# Recognition of Penaeus thioredoxin domain-containing protein 17 by a helical minibinder

The surface covered on thioredoxin domain-containing protein 17 from Penaeus lies near the end of the target sequence shown. It takes in a loop, a short strand and a helical stretch, where methionine and leucine sit among charged side chains. A 76-residue minibinder lies across it with its second and third helices.

Target: MVQKIAVEGFDAFVEAVEPFKASGKPVFVLFSGSKTSGGVSWCPDCVTAEPVVKGAVDKAAPEDAVFIYVGVGGRDFWKDPNCVFRTDARTKLKSVPTLMKYGTAQRLEEEQCAKADMVEMLFEDA

Starting binder: DEEEKAVKELKKKIKKLWEEISEDKIDEKEFNKIMKEMQEEVVDNKALSRKIKKKMIRKLWSLKELFEEKQKKKKQ

The predicted pose of the binder on its target:
């Protein structure tokens, strides 16, 4: 079973990836619009992508992989062009959802994250 | 056959994009647009087997690595 971690915000994301930087383990991160009080992301594309990505990870990713779910914050925070998830060199997000192989250029964005074949191919290329 | 023809056409597009990266003739916005379009073309191409789709997607990710390495060197 792939190790799974869920965090909220950029600082928690940094702390979550830190133990694995030198491990050699594949680290996959799904960045999603944070969940509102109703338990559902404010981001419709993220709502669609989440079950596809979560359903694919145990099927397609290596057993030693780490999967990290990151809530990027509320809609207003994310829409700010100076949002740290958009500007920091480790993320440089353009959209949510984004599924990435951390530390590489390999990522899927928006509706791509809901295409099971693409998601599986990203996980398998570890 | 149809798969072989589709692969040939995709390889031509990949080579052209590689040349534009190498010659520094493509900016980040245009590169990201073309990359997304080509990824979708590969995945949605009914002529391609899943094995071939994986090969083509890996080639596209390699181009993205190359582009990002070129951008880093420009900032140094």
């Amino acid at each position: 079973m792939v190790q799974k971690i869920a965090v909220e915000g950029f600082d928690a994301f940094v702390e979550a990836v830190e133990p694995f930087k030198a491990s050699g383990k594949p680290v996959f991160v799904l960045f999603s619009g944070s969940k509102t009080s109703g338990g559902v992301s404010w981001c419709p594309d993220c709502v669609t992508a989440e079950p596809v990505v979560k359903g694919a990870v145990d099927k397609a990713a290596p057993e030693d992989a780490v999967f990290i779910y990151v809530g990027v914050g509320g809609r207003d925070f994310w829409k700010d062009p100076n949002c740290v998830f958009r500007t920091d060199a480790r993320t440089k997000l353009k959209s949510v959802p984004t599924l990435m192989k951390y530390g590489t250029a390999q990522r899927l964005e928006e509706e791509q994250c809901a295409k099971a074949d693409m998601v599986e191919m990203l996980f398998e290329d570890a | 056959d149809e798969e072989e023809k589709a692969v040939k056409e995709l390889k031509k597009k990949i080579k052209k994009l590689w040349e534009e990266i190498s010659e520094d003739k493509i900016d980040e916005k245009e590169f990201n647009k073309i990359m997304k379009e080509m990824q979708e073309e590969v995945v949605d191409n009914k002529a391609l087997s899943r094995k071939i789709k994986k090969k083509m997607i890996r080639k596209l990710w390699s181009l993205k690595e190359l582009f990002e390495e070129k951008q880093k060197k420009k900032k140094q």

All structures and changes in binding described here are computed, not measured. Each mutant is made from, and compared with, the current lead, which at first is the starting binder. Residues numbered above 76 always belong to the target.

## Lys54→Tyr

Binder Lys54, in helix 3, rests on target Met121 and forms a salt bridge with Glu124. Lys54→Tyr is predicted to impair binding severely. The mutant cannot be placed reliably on the target. Lysine offers both a hydrocarbon stem and a positive tip, and tyrosine probably cannot fill that double role.

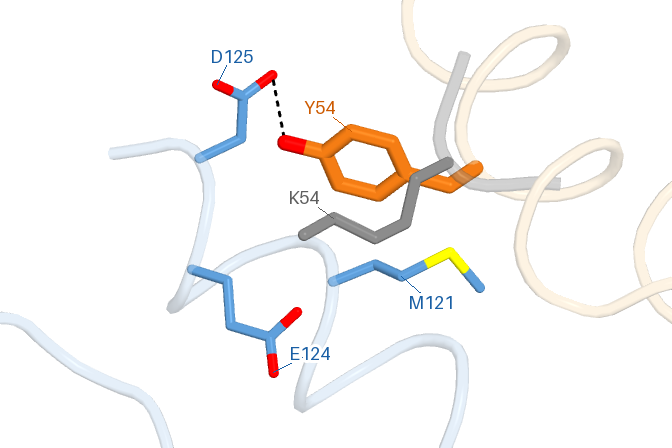
Lys54→Tyr near Met121, Glu124 and Asp125, with the old side chain gray, the new one orange and target residues blue. The close-ups each come from a single predicted structure, whose polar contacts are dashed; the text goes by what most predictions agree on, which may be fewer bonds.

## Glu65→Gln

Glu65, in helix 3, lies against target Ala105 and hydrogen-bonds to its backbone. Should Glu65→Gln be made, recognition is expected to continue essentially unaltered. Glutamine keeps the packing but not the hydrogen bond, which suggests that the bond contributes little.

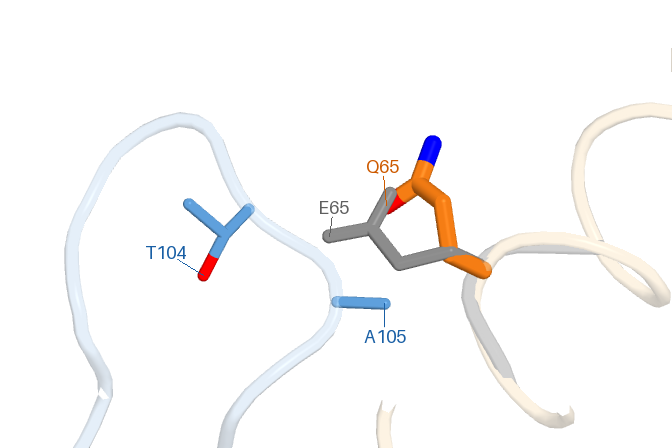
Glu65→Gln beside target Thr104 and Ala105.

## Lys64→Asn

Neighboring Lys64 also touches Ala105, with its charge close to the like charge of target Arg107. With Lys64→Asn adopted, the binder is predicted to bind about as before. Asparagine removes the repulsion and hydrogen-bonds to the Ala105 backbone, but binder Trp61, Glu65 and Glu68 lose contacts. The effects may cancel.

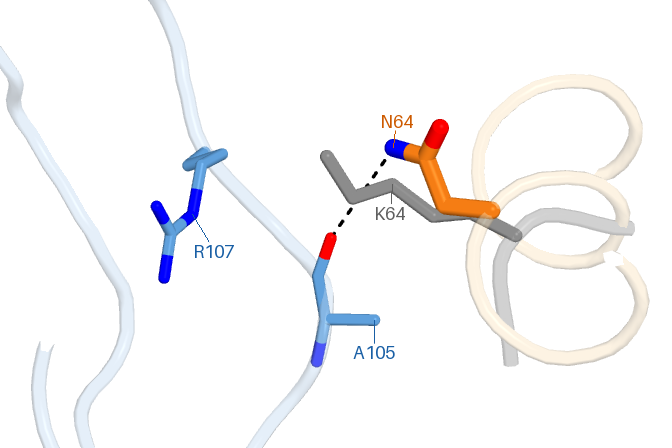
Lys64→Asn beside target Ala105 and Arg107.

## Gln39→Thr

Gln39, in helix 2, hydrogen-bonds to target Gln112. If you make Gln39→Thr, predicted binding falls sharply. No dependable binding arrangement emerges. Threonine is polar too, but is probably too short to reach the same partner.

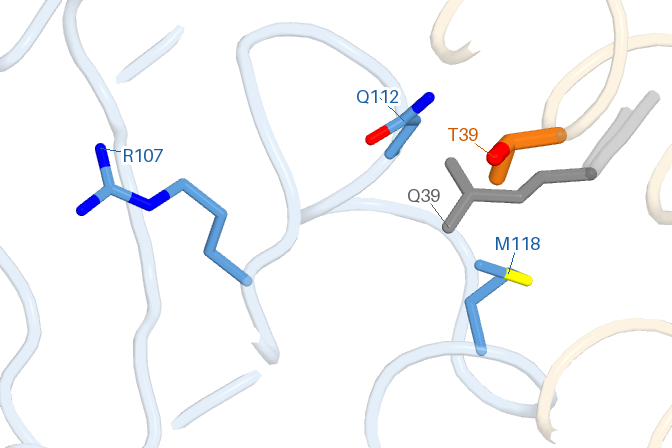
Gln39→Thr with target Arg107, Gln112 and Met118.

## Lys36→Met

Lys36, in helix 2, only grazes target Glu110, Glu111 and Gln112. Lys36→Met brings a loss in computed affinity, and the binder's placement becomes uncertain. Methionine is similar in length but neutral, so a positive charge near these glutamates may help even without close contact.

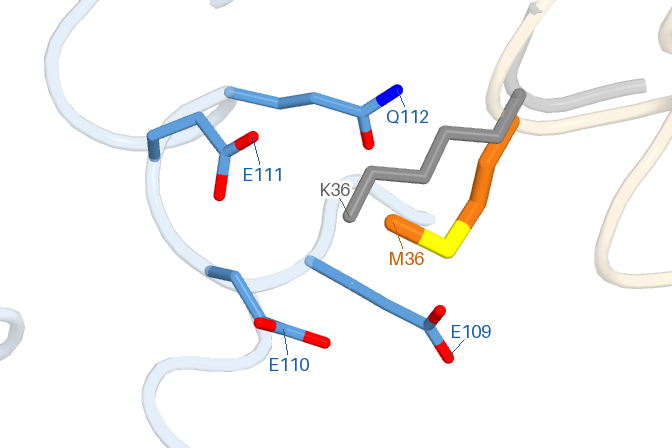
Lys36→Met near target Glu109, Glu110, Glu111 and Gln112.

## Glu65→Phe

Glu65, with its packing and hydrogen bond at target Ala105, now gives way to an aromatic residue. Glu65→Phe is likely a wash. The ring hardly reaches Ala105, and binder Asp44 loses its salt bridge with Lys115. Tolerance of both amide and ring suggests an undemanding position.

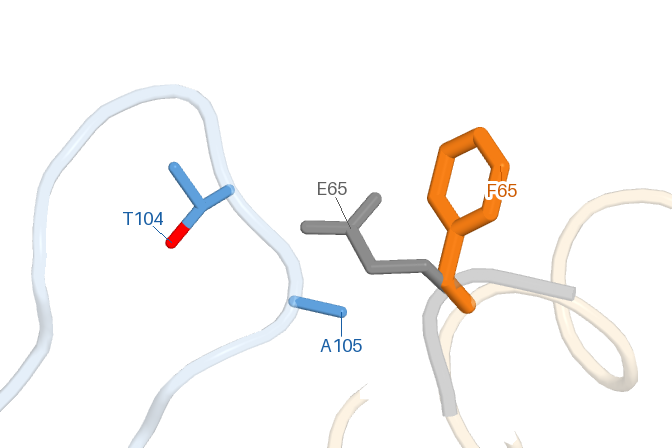
Glu65→Phe beside target Thr104 and Ala105.

## Glu40→Arg

Glu40, in helix 2, holds its negative charge close to target Glu111. Glu40→Arg is predicted to impair binding, and the model finds no convincing fit. Reversing an unfavorable charge is evidently not enough. Arginine may be too bulky, or may be repelled by nearby target Lys115.

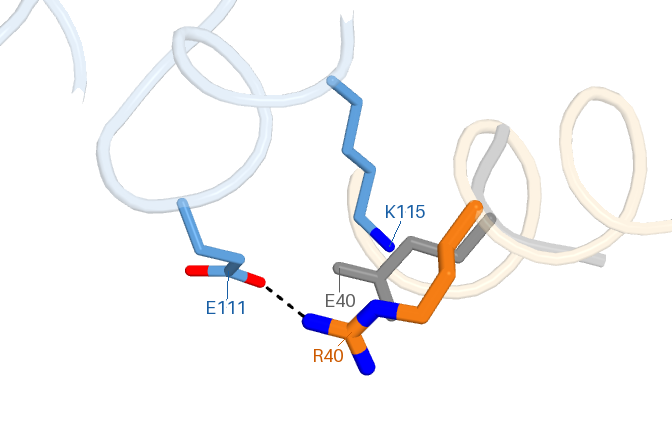
Glu40→Arg with target Glu111 and Lys115.

## Asn32→Glu

Asn32, in helix 2, just brushes target Lys94. Should Asn32→Glu be made, predicted recognition stays much the same. The glutamate forms no salt bridge with Lys94 and instead comes near acidic Glu109, apparently at little cost.

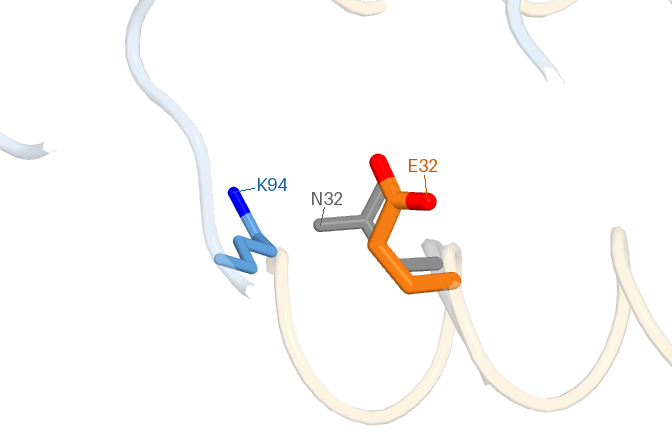
Asn32→Glu near target Lys94.

## Glu40→Thr

Glu40, the acid facing target Glu111, is here exchanged for a small neutral residue. With Glu40→Thr, the binder is predicted to bind far more tightly, and this mutant becomes the current lead. Threonine only skims Met118, while binder Lys36 gains packing on Gln112. Given the arginine result, the benefit probably comes from removing repulsion without adding bulk or a new charge.

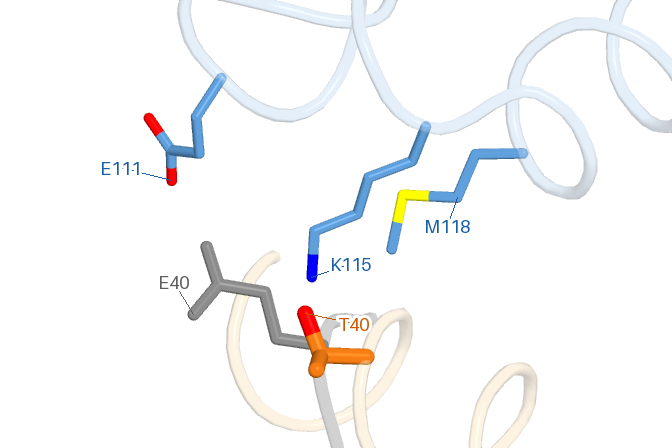
Glu40→Thr with target Glu111, Lys115 and Met118.

## Lys36→Phe

In the current lead, Lys36 lies against target Glu109 and Gln112 and forms salt bridges with Glu109 and Glu110. If you make Lys36→Phe, predicted binding drops steeply. The ring touches the whole run from Glu109 to Gln112, but cannot pair with its charges. As with methionine, a nonpolar side chain seems a poor match for this acidic patch.

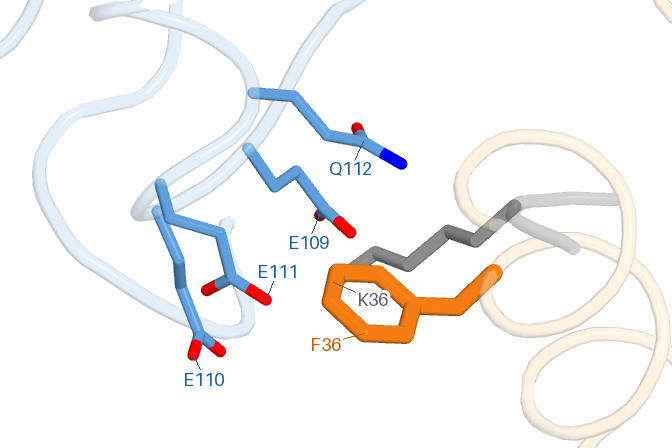
Lys36→Phe against target Glu109, Glu110, Glu111 and Gln112.

## Lys54→Glu

Lys54 spans target Met121 and Glu124, pairing with the latter's charge. Lys54→Glu gives a large loss in computed affinity. The binder docks differently, and the glutamate has no lasting target contact. Repulsion from Glu124 is plausible, although the tyrosine mutant suggests that losing the lysine is costly in itself.

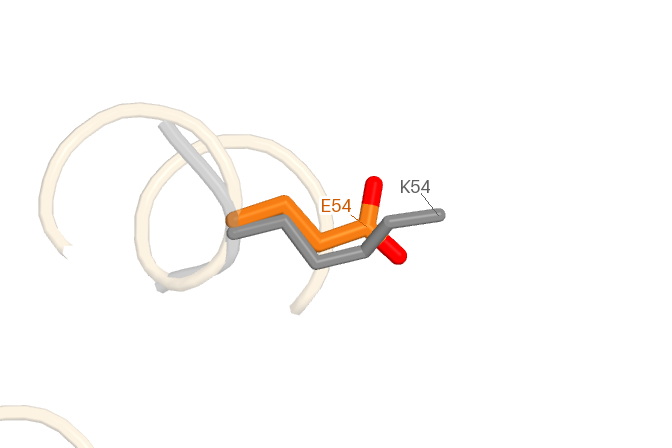
Lys54→Glu, with the old binder overlaid on the new pose and no target residue near enough to draw.

## Glu68→Arg

Glu68, in helix 3, leans on target Ala105. Glu68→Arg is predicted to be a major setback. Arginine keeps that contact and adds a hydrogen bond to the Thr104 backbone. Elsewhere, binder Lys36 loses its salt bridge with Glu110, and binder Lys75 approaches the like charge of Lys92. These shifts do not clearly explain so large a loss.

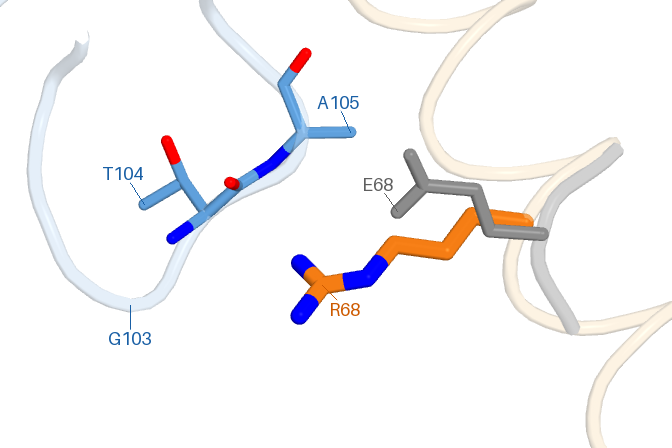
Glu68→Arg beside target Gly103, Thr104 and Ala105.

## Ile57→Thr

Ile57, in helix 3, makes only glancing contact with target Met121. Ile57→Thr weakens predicted binding. The binder shifts position, leaving threonine without a stable partner on the target. Even a light contact may help seat the helix, and a smaller, more polar residue probably suits the methionine less well.

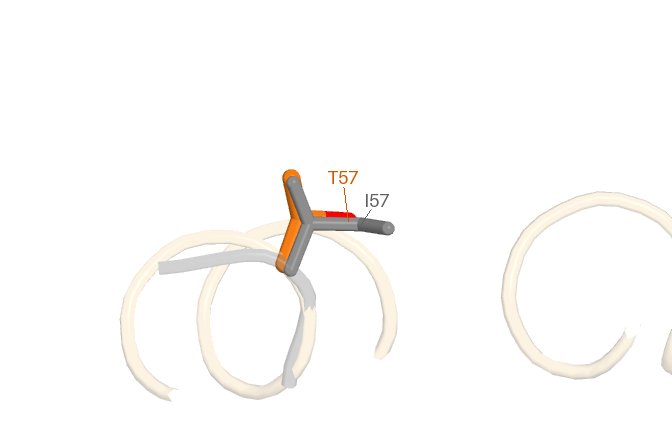
Ile57→Thr, with the old binder superimposed on the new pose and no target residue within drawing range.

## Trp61→Phe

Trp61, in helix 3, covers target Gln106, Met121, Leu122 and Asp125. Should Trp61→Phe be made, recognition is expected to deteriorate. Phenylalanine loses Met121 while keeping the other contacts, and its backbone hydrogen-bonds to Gln106. The smaller ring probably fills this broad site less completely.

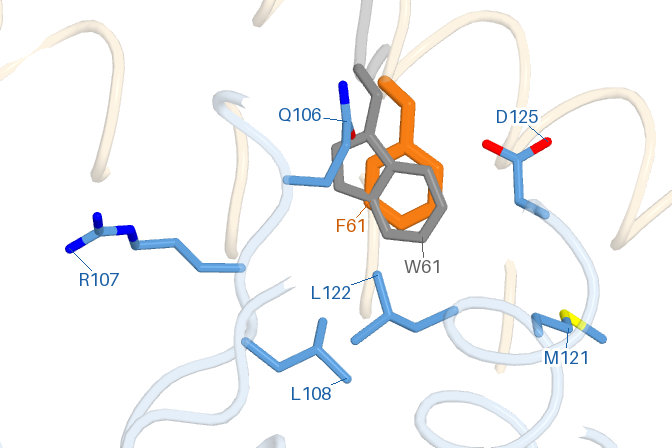
Trp61→Phe among target Gln106, Arg107, Leu108, Met121, Leu122 and Asp125.

## Lys53→Leu

Lys53, in helix 3, lies along target Met121. With Lys53→Leu adopted, the binder is predicted to bind far more loosely. It takes up another orientation, in which leucine makes no sustained target contact. Leucine would ordinarily suit methionine, so lysine's reach or its charge on this acidic helix probably matters.

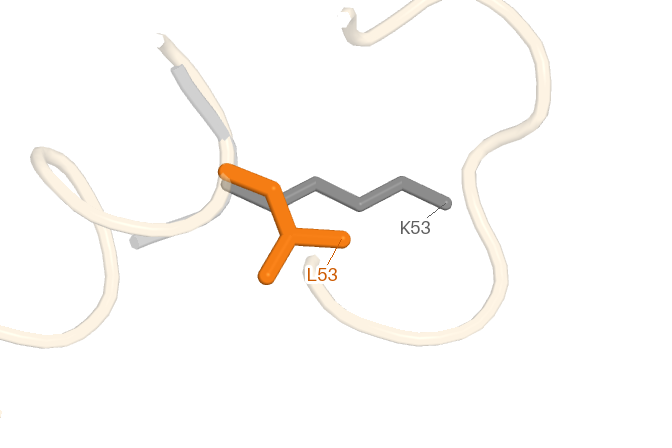
Lys53→Leu, with the old binder laid over the new pose and no target residue close enough to show.

## Arg58→Phe

Arg58, in helix 3, forms a salt bridge with target Asp125. If you make Arg58→Phe, predicted binding goes up, and the mutant becomes the current lead, carrying Thr40 with it. The ring lies on Asp125 and Ala126, while binder Lys54 gains contact with Ala126 and a hydrogen bond to the Asp125 backbone. Closer packing here appears to outweigh the lost salt bridge and some contacts lost elsewhere, including that of binder Lys36 with Gln112.

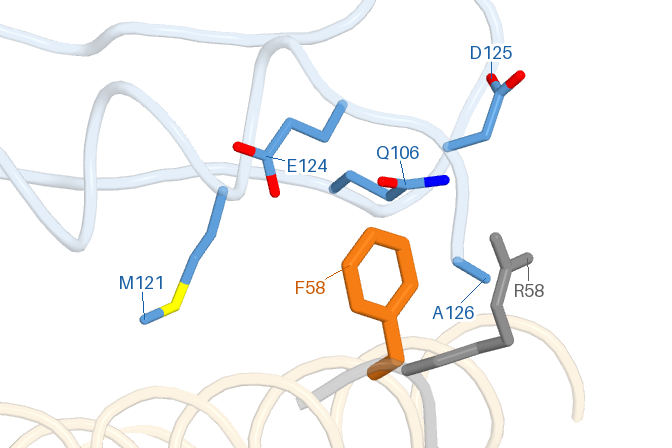
Arg58→Phe with target Gln106, Met121, Glu124, Asp125 and Ala126.

## Val43→Phe

Val43, in helix 2, nestles against target Gln112, Lys115 and Met118. Val43→Phe yields no appreciable change in computed affinity. The ring keeps Met118 but trades the other partners for Asp117 and Met121, apparently an even exchange. Valine stays.

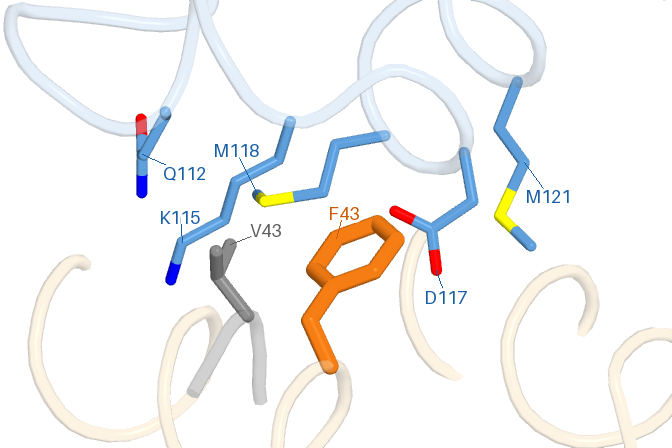
Val43→Phe among target Gln112, Lys115, Asp117, Met118 and Met121.

## The resulting binder

The best design is Glu40→Thr/Arg58→Phe. It is predicted to bind far better than the starting binder, and its interface is modelled with confidence.

Final binder: DEEEKAVKELKKKIKKLWEEISEDKIDEKEFNKIMKEMQTEVVDNKALSRKIKKKMIFKLWSLKELFEEKQKKKKQ

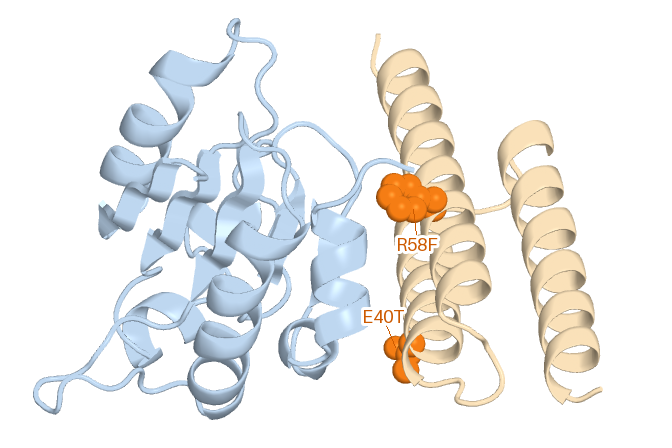
The whole final complex, with the target pale blue, the binder pale orange and the side chains that differ from the start as orange spheres.

## What the target wants from a binder

The predictions favor nonpolar packing on the target helix, bordered by matching charges. Binder Val43 and Ile57 meet Met118, while Trp61 covers Gln106, Leu108 and Leu122, and a smaller ring there does less well. Binder Arg50, Lys53 and Lys54 lay their stems on Met121 and direct their charges toward Asp117, Glu120 and Glu124. At position 58, phenylalanine is preferred to arginine against Asp125 and Ala126.

On helix 2, the predictions favor glutamine at 39, reaching target Gln112 and the Arg107 backbone, and a small neutral residue at 40. Binder Asp44 pairs with Lys115, though some mutants lose this bridge without evident penalty. Lysine outperforms nonpolar residues at 36, although it is not among the final design's main contacts.

Positions 32, 43, 64 and 65 tolerate the substitutions tried. The predictions argue against replacing Lys53 or Lys54, shortening Gln39, making position 57 smaller and polar, or placing arginine at 40 or 68.